# Substitutions in a nanobody against a DUF4440 domain-containing protein

Our target is a DUF4440 domain-containing protein from Bacteroidota: MKTTPVLQLHKELLAAIAAKNEPFLREHIRQEFLFTSANADVLNKEAFVKGFAMNPALKLPLFEPSGQQVIMVNETAIVTAVVHINIIRGNNAPEELWERITETYIQDKGQWKLLASQATFIRR

Our starting nanobody, numbered sequentially along the chain, is: QVQLQESGGGLVQAGGSLRLSCVASGRTFNLKLMVWFRQAPGKERKFVAAIRGGREHYAESVKGRFTISRDNAKNTVHLQMNSLKPEDTAVYYCHSIDQETREQYWGKGTQVTVSS

Predicted structure:
Amino acid sequence: MKTTPVLQLHKELLAAIAAKNEPFLREHIRQEFLFTSANADVLNKEAFVKGFAMNPALKLPLFEPSGQQVIMVNETAIVTAVVHINIIRGNNAPEELWERITETYIQDKGQWKLLASQATFIRR
Amino acid sequence: QVQLQESGGGLVQAGGSLRLSCVASGRTFNLKLMVWFRQAPGKERKFVAAIRGGREHYAESVKGRFTISRDNAKNTVHLQMNSLKPEDTAVYYCHSIDQETREQYWGKGTQVTVSS
């Protein structure tokens, strides 16, 4: 079973978040999507897209994944990665963060889509 | 340690231009992100612009009028401010964070005054 398509989508989704590419996000994220933030908040698709990814008060000068691992079972894929983050929230001083993420992808008519994601802070 | 020093501020008429510079000195290797903030009298500090690896970010109020740029050879970041408005009057601060230690560095600021 090939991991390259889901790994490519994973990278493209993170790039789309940083670039605020709303059409790409909405096409590749399931309507049932749930995100659990590193602060344990749970966001549905609309809250994640509008409240985080497209939020004009949030700037992501750095949002780069690394260390990806992929597990595939049938039409489900789990991707883990470390994300290196610079984030500016409104008028606050920038933050440098590292998070481990776990993403769940499902195939929908032969196309991978993100179903769930969870982030945990990496202490440094 | 690291020091950030701003220059280029001054008095300018509305519609005019100014170019701010921020020179970083000391142990600057891990200062990847450079940011401009501004603070008007009696107001909270506000984000203006940021640059990292050639990628630029702007506050909505300055998009299209301000341009941030960086000269890595001189450890200098610039803010080109065009079409200035009285609302742009503020002390402008250069800021960075060391991405390994998370230590924050601020310059002392440079005053920009835009008269009507």

Every structure and binding effect here is a computational prediction, and none is an experimental result.

## p.Arg102Thr

We begin in the binder's CDR3 with p.Arg102Thr, which is predicted to bind more weakly than the starting design, our incumbent. Arg102 only grazes the target's Glu96 and Arg124, yet with threonine the binder cannot be placed reliably. Perhaps a long, positive side chain near that glutamate matters even without close contact.

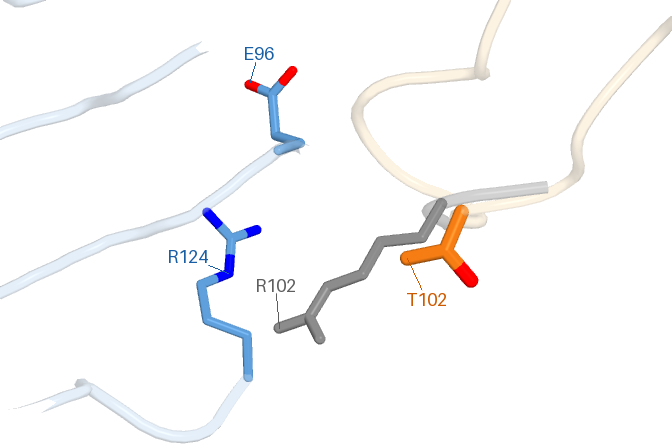
The p.Arg102Thr variant on the earlier pose, with the old side chain gray, the new one orange, and target Glu96 and Arg124 blue. The close-ups each come from a single predicted structure, whose polar contacts are dashed; the discussion ignores those that don't recur across predictions.

## p.Val35Met

With p.Val35Met in CDR1, predicted affinity falls sharply. Valine sits at the fringe of the target's loop residues Ile88 and Pro94, and methionine yields no trustworthy complex. There may be too little room for the longer side chain.

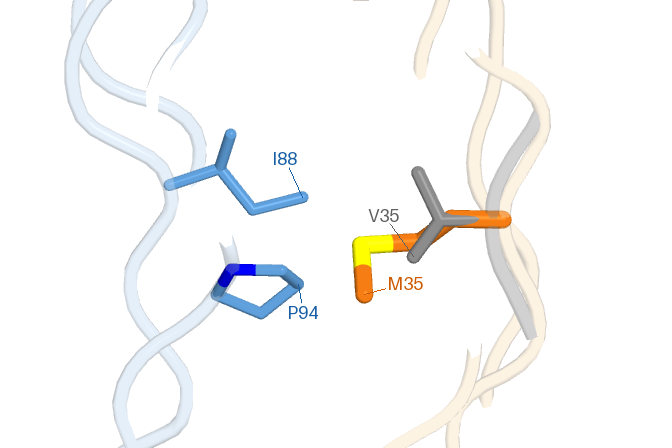
The p.Val35Met variant on the earlier pose, beside target Ile88 and Pro94.

## p.Arg52Ile

Over in CDR2, p.Arg52Ile is expected to be a much weaker binder. Arg52 lies against the target's Pro61 and Leu62 and hydrogen-bonds to Asn86 on a strand. Isoleucine offers hydrocarbon but cannot make that side-chain bond, and the binding arrangement becomes uncertain.

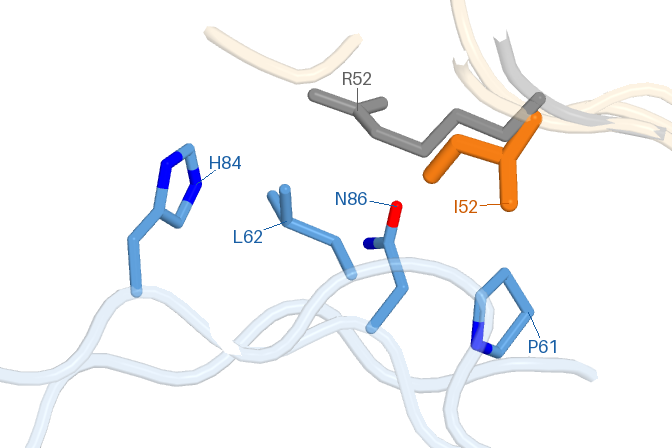
The p.Arg52Ile variant on the earlier pose, with target Pro61, Leu62, His84 and Asn86.

## p.Arg52Tyr

At the same position, p.Arg52Tyr is predicted to be very harmful. Tyrosine can hydrogen-bond, but no reliable complex emerges. Its rigid, neutral ring presumably cannot follow arginine's path past the target's Pro61 to Asn86.

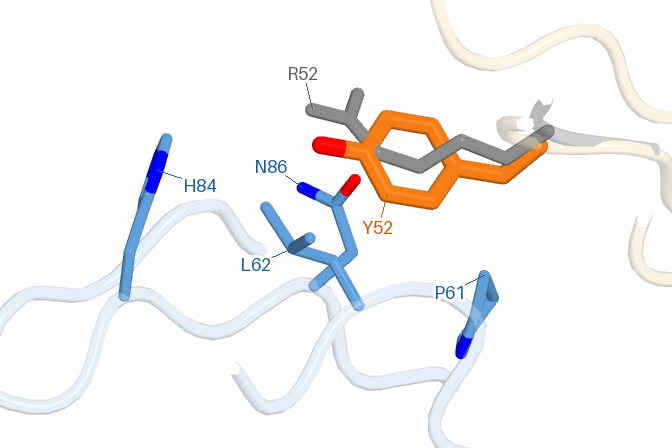
The p.Arg52Tyr variant on the earlier pose, with target Pro61, Leu62, His84 and Asn86.

## p.Leu33Trp

Predicted affinity falls steeply with p.Leu33Trp in CDR1. Leucine nestles among the target's Pro61, Asn86 and Pro94, whereas tryptophan leaves the binder's placement in doubt. The site probably demands a particular size and shape.

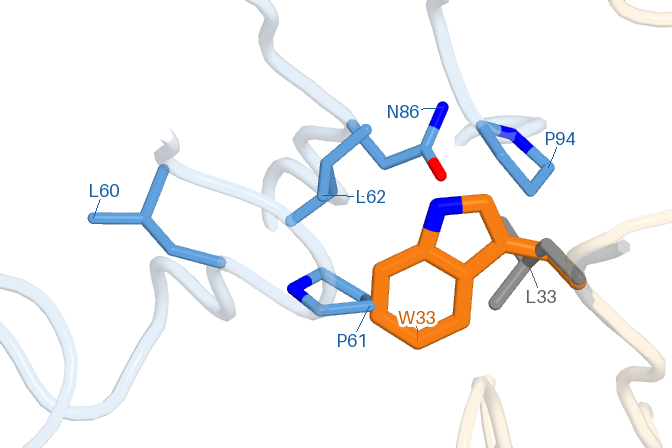
The p.Leu33Trp variant on the earlier pose, among target Pro61, Asn86 and Pro94.

## p.Gln99Asp

Back in CDR3, p.Gln99Asp is predicted to bind more tightly. Glutamine rests against the target's Glu96, while the shorter aspartate meets His84, another strand residue. Now look beyond the substitution: the binder's Arg102 gains a salt bridge with Glu96. Aspartate may both suit the histidine and free the glutamate for a charged partner. This variant becomes the incumbent, and we carry Asp99 forward.

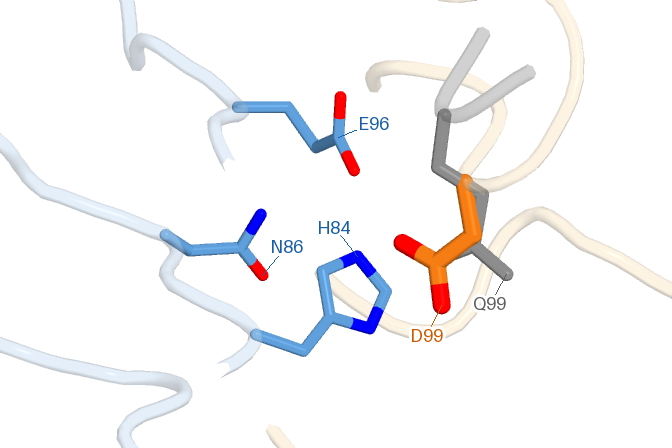
The p.Gln99Asp substitution beside target His84, Asn86 and Glu96.

## p.Asp99Asn

The variant p.Asp99Asn is expected to be a far weaker binder than the new incumbent. Asparagine is almost the same shape as the aspartate touching the target's His84, yet it gives no dependable complex. Since both neutral amides do worse here, we can infer that the negative charge matters.

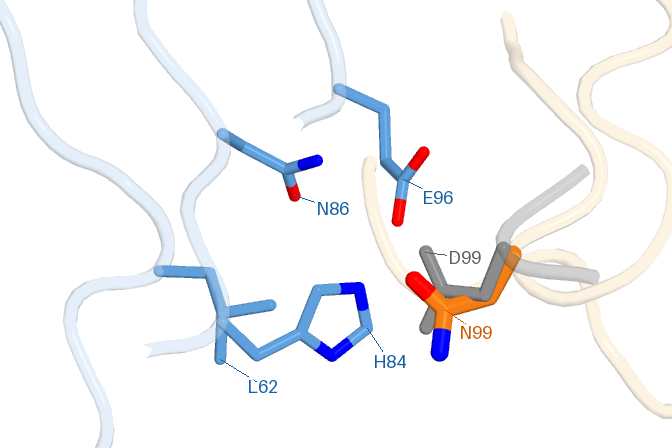
The p.Asp99Asn variant on the earlier pose, near target His84, Asn86 and Glu96.

## p.Arg102Ser

With p.Arg102Ser, predicted affinity falls a long way. Serine cannot keep the salt bridge to the target's Glu96, and the complex becomes uncertain. Arg102 does sit close to a like charge, the target's Arg124, but the attraction apparently outweighs that repulsion.

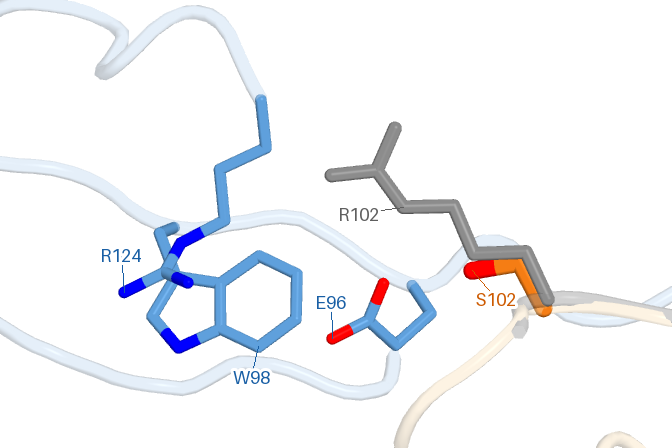
The p.Arg102Ser variant on the earlier pose, near target Glu96, Trp98 and Arg124.

## p.Tyr58Leu

In CDR2, p.Tyr58Leu is predicted to bind much more weakly. Tyr58 merely brushes the target's Lys59, and leucine produces no convincing arrangement. So faint a contact does not explain the result.

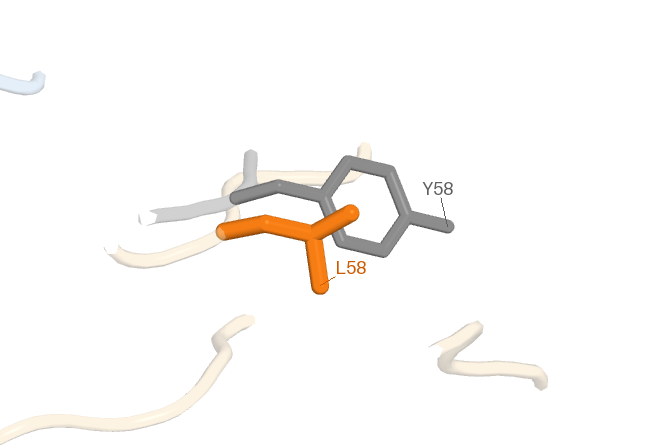
The p.Tyr58Leu substitution, with no target residue close enough to be drawn.

## p.Arg52Gln

The substitution p.Arg52Gln is predicted to be severely harmful. Glutamine is flexible and can donate hydrogen bonds, but the binder finds no reliable position. Polarity alone seems insufficient: bonding to the target's Asn86 while covering Pro61 and Leu62 may take arginine's reach or charge.

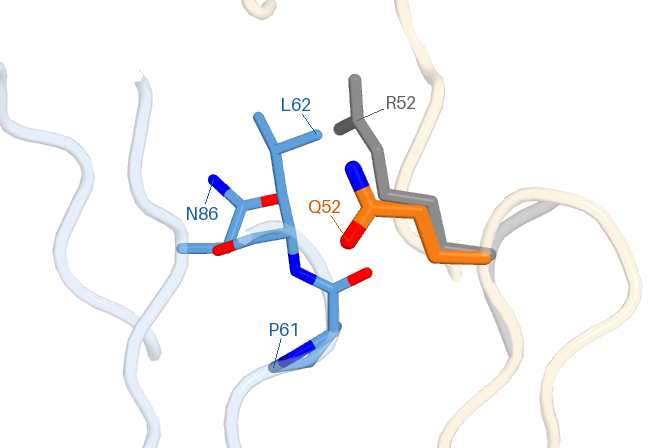
The p.Arg52Gln variant on the earlier pose, with target Pro61, Leu62 and Asn86.

## p.Arg55Tyr

Further along CDR2, p.Arg55Tyr is expected to be a much weaker binder. Arg55 lightly touches the target's Leu60, Pro61 and helical Ala18, and tyrosine leaves the docking unresolved. These marginal contacts give no clear explanation.

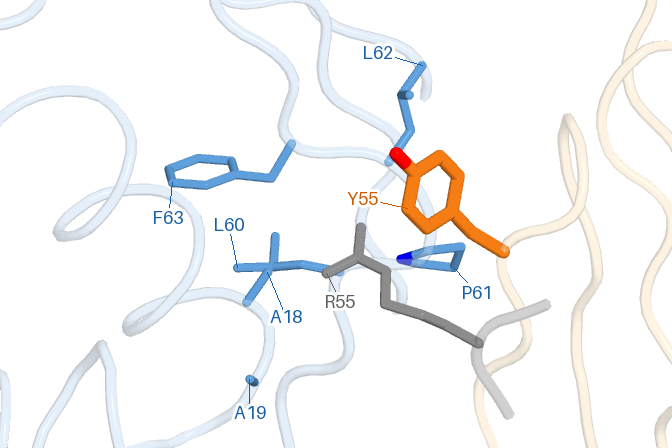
The p.Arg55Tyr substitution near target Ala18, Leu60 and Pro61.

## p.Arg52Tyr with Asp99 present

On this incumbent, p.Arg52Tyr is again predicted to bind far more weakly. Arginine still spans the target's Pro61, Leu62 and Asn86, and tyrosine still gives no credible complex. The gain in CDR3 does not appear to compensate.

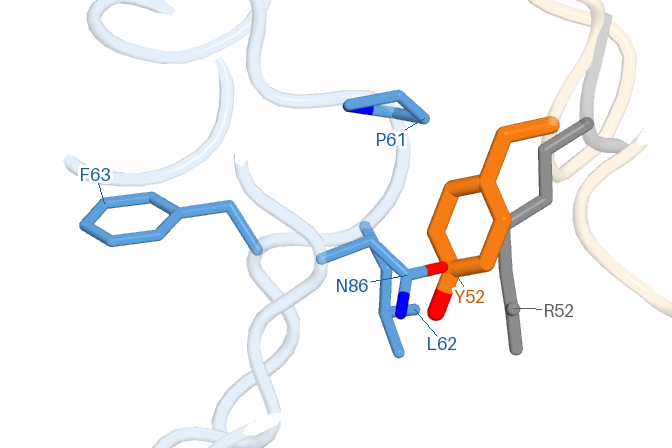
The p.Arg52Tyr variant on the earlier pose, with target Pro61, Leu62, Phe63 and Asn86.

## p.Leu33Val

Predicted affinity falls heavily with p.Leu33Val. Valine is shorter than the leucine that joins the target's Pro61, Asn86 and Pro94, and the binder's placement is unreliable. With both larger and smaller side chains doing badly, a close fit seems more important than hydrophobicity alone.

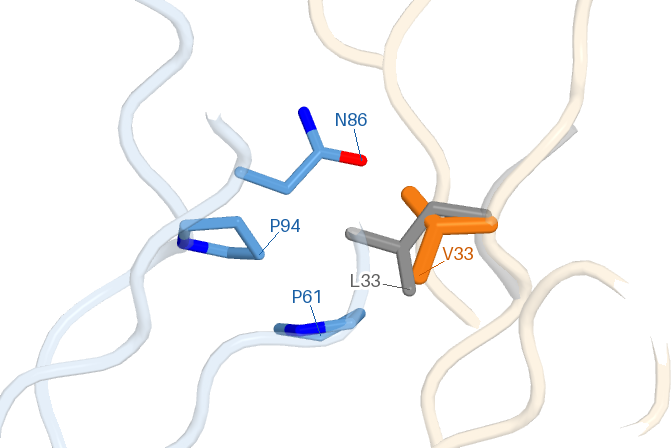
The p.Leu33Val variant on the earlier pose, among target Pro61, Asn86 and Pro94.

## p.Arg52Val

The variant p.Arg52Val is expected to be a far weaker binder. As with isoleucine, no dependable complex forms. A short, branched hydrocarbon cannot hydrogen-bond to the target's Asn86 and probably covers less of Pro61 and Leu62.

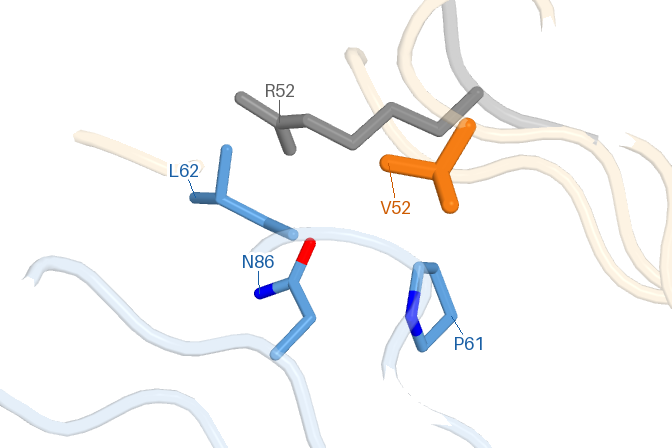
The p.Arg52Val variant on the earlier pose, with target Pro61, Leu62 and Asn86.

## p.Ile97Trp

In CDR3, p.Ile97Trp is predicted to be harmful. Isoleucine skims the target's Pro94 and Glu96, while tryptophan presses against Asn86 and Pro94. The binder's Val35 gains contact with Pro94, its Phe37 reaches Ala93, and its Phe47 now bonds to Asn91 backbone to backbone. However, the binder's Leu33 loses Asn86 and its His95 loses Pro94. The large ring seems to displace contacts worth more than those it adds.

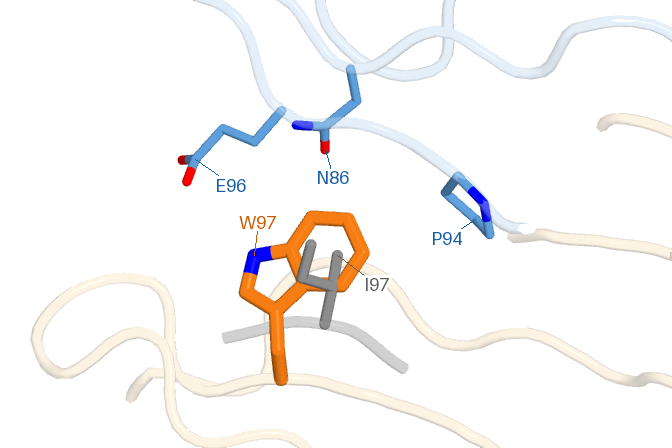
The p.Ile97Trp substitution beside target Asn86, Pro94 and Glu96.

## p.Arg52Trp

With p.Arg52Trp, predicted affinity falls sharply. Tryptophan has both a broad surface and a hydrogen-bond donor, yet the complex is uncertain. Bulk apparently cannot replace arginine's slender, charged reach across the target's Pro61 and Leu62 to Asn86.

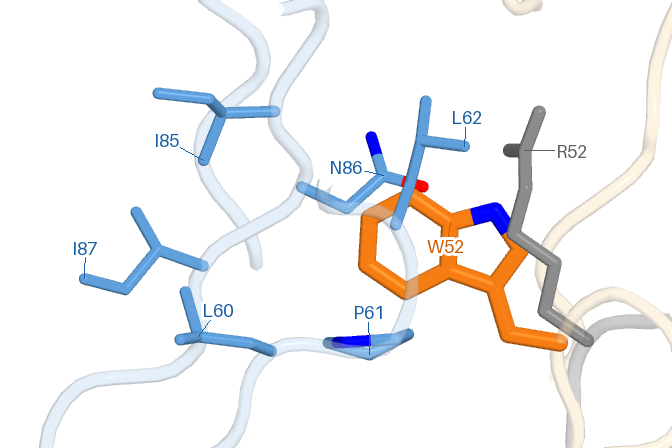
The p.Arg52Trp variant on the earlier pose, near target Pro61, Leu62 and Asn86.

## p.Arg55Trp

The variant p.Arg55Trp is predicted to bind much more weakly. Here the whole binder shifts. Where arginine grazes the target's Ala18, Leu60 and Pro61, tryptophan lies against Pro61, Asn86, Ile88 and Pro94. The binder's Leu33 loses Pro61 and Asn86, its Phe37 trades Asn92 for Ala93, and its Phe47 picks up Asn92 and Ala93. Tryptophan seems to take over leucine's site at the cost of the overall fit, and neither aromatic residue matches arginine here.

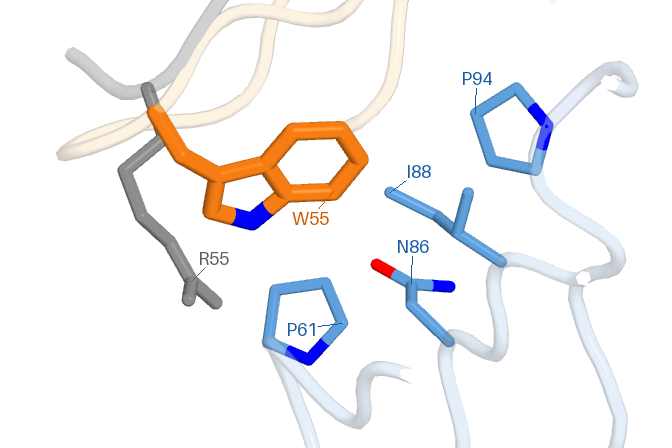
The p.Arg55Trp substitution, with the old binder laid onto the new pose, beside target Pro61, Asn86, Ile88 and Pro94.

## p.Gln104Arg

In CDR3, p.Gln104Arg is predicted to be helpful. Glutamine hardly reaches the target's Ala93 and Pro94, whereas arginine hydrogen-bonds to the Pro94 backbone. The binder's Arg102 also settles against the target's Arg124. Extra length plausibly brings a good donor within range of the loop's carbonyl oxygen. This variant, carrying Asp99 and Arg104, becomes the incumbent.

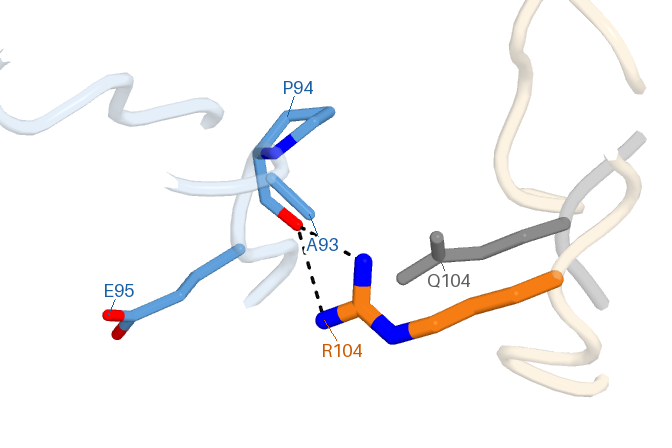
The p.Gln104Arg substitution beside target Ala93, Pro94 and Glu95.

## p.His57Phe

With p.His57Phe in CDR2, predicted affinity rises. Histidine contacts the target's Lys59 and Pro61, and phenylalanine keeps both while adding Leu60. A larger, nonpolar ring probably suits the proline and the hydrocarbon part of the lysine better. We keep Phe57 in the new incumbent.

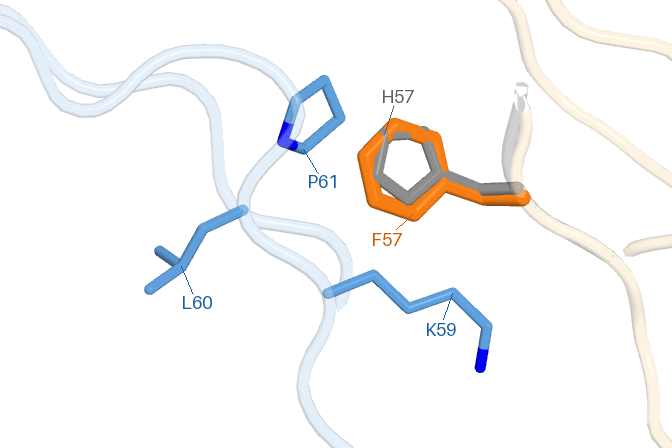
The p.His57Phe substitution against target Lys59, Leu60 and Pro61.

## What this target wants from a binder

The best design combines p.Gln99Asp, p.Gln104Arg and p.His57Phe. It has a confidently modelled interface and is predicted to bind far more tightly than the start.

Its sequence is: QVQLQESGGGLVQAGGSLRLSCVASGRTFNLKLMVWFRQAPGKERKFVAAIRGGREFYAESVKGRFTISRDNAKNTVHLQMNSLKPEDTAVYYCHSIDDETRERYWGKGTQVTVSS

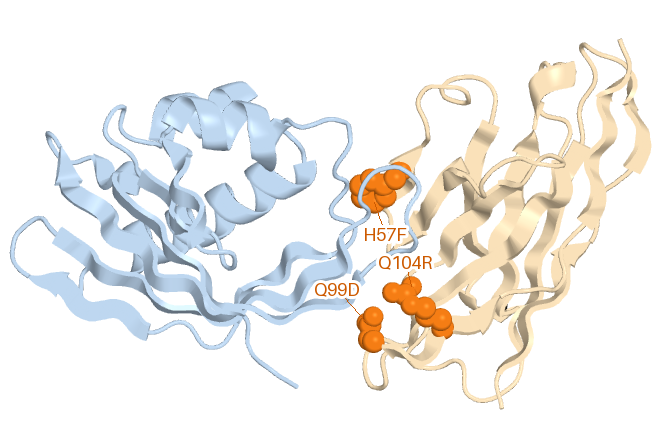
The final complex, with the target pale blue, the binder pale orange and the substituted side chains as orange spheres.

The predictions favor nonpolar side chains fitted to two target loops. The binder's Phe57 covers Lys59 through Pro61, and its Leu33 sits among Pro61, Asn86 and Pro94. Its His95 meets Pro94, while framework residues Phe37, Lys46 and Phe47 line the stretch from Ile88 to Pro94, with Phe47 also touching Lys59. Those framework residues and His95 remain untested by substitution.

Around this, the predictions favor precisely placed charges and hydrogen-bond donors. The binder's Asp99 faces the target's His84, Arg102 pairs with Glu96, and Arg104 reaches the Pro94 backbone. Binder Arg52 bonds to target Asn86 and tolerates none of the replacements tried. Binder Arg55, marginal earlier, ends up hydrogen-bonded to the backbone of the target's Ala18, Leu60 and Pro61.

They disfavor removing charge at binder positions 52, 55, 99 or 102, resizing Leu33, enlarging Val35 or Ile97, and replacing Tyr58 with leucine. A residue that hardly touches this target is not necessarily free to change.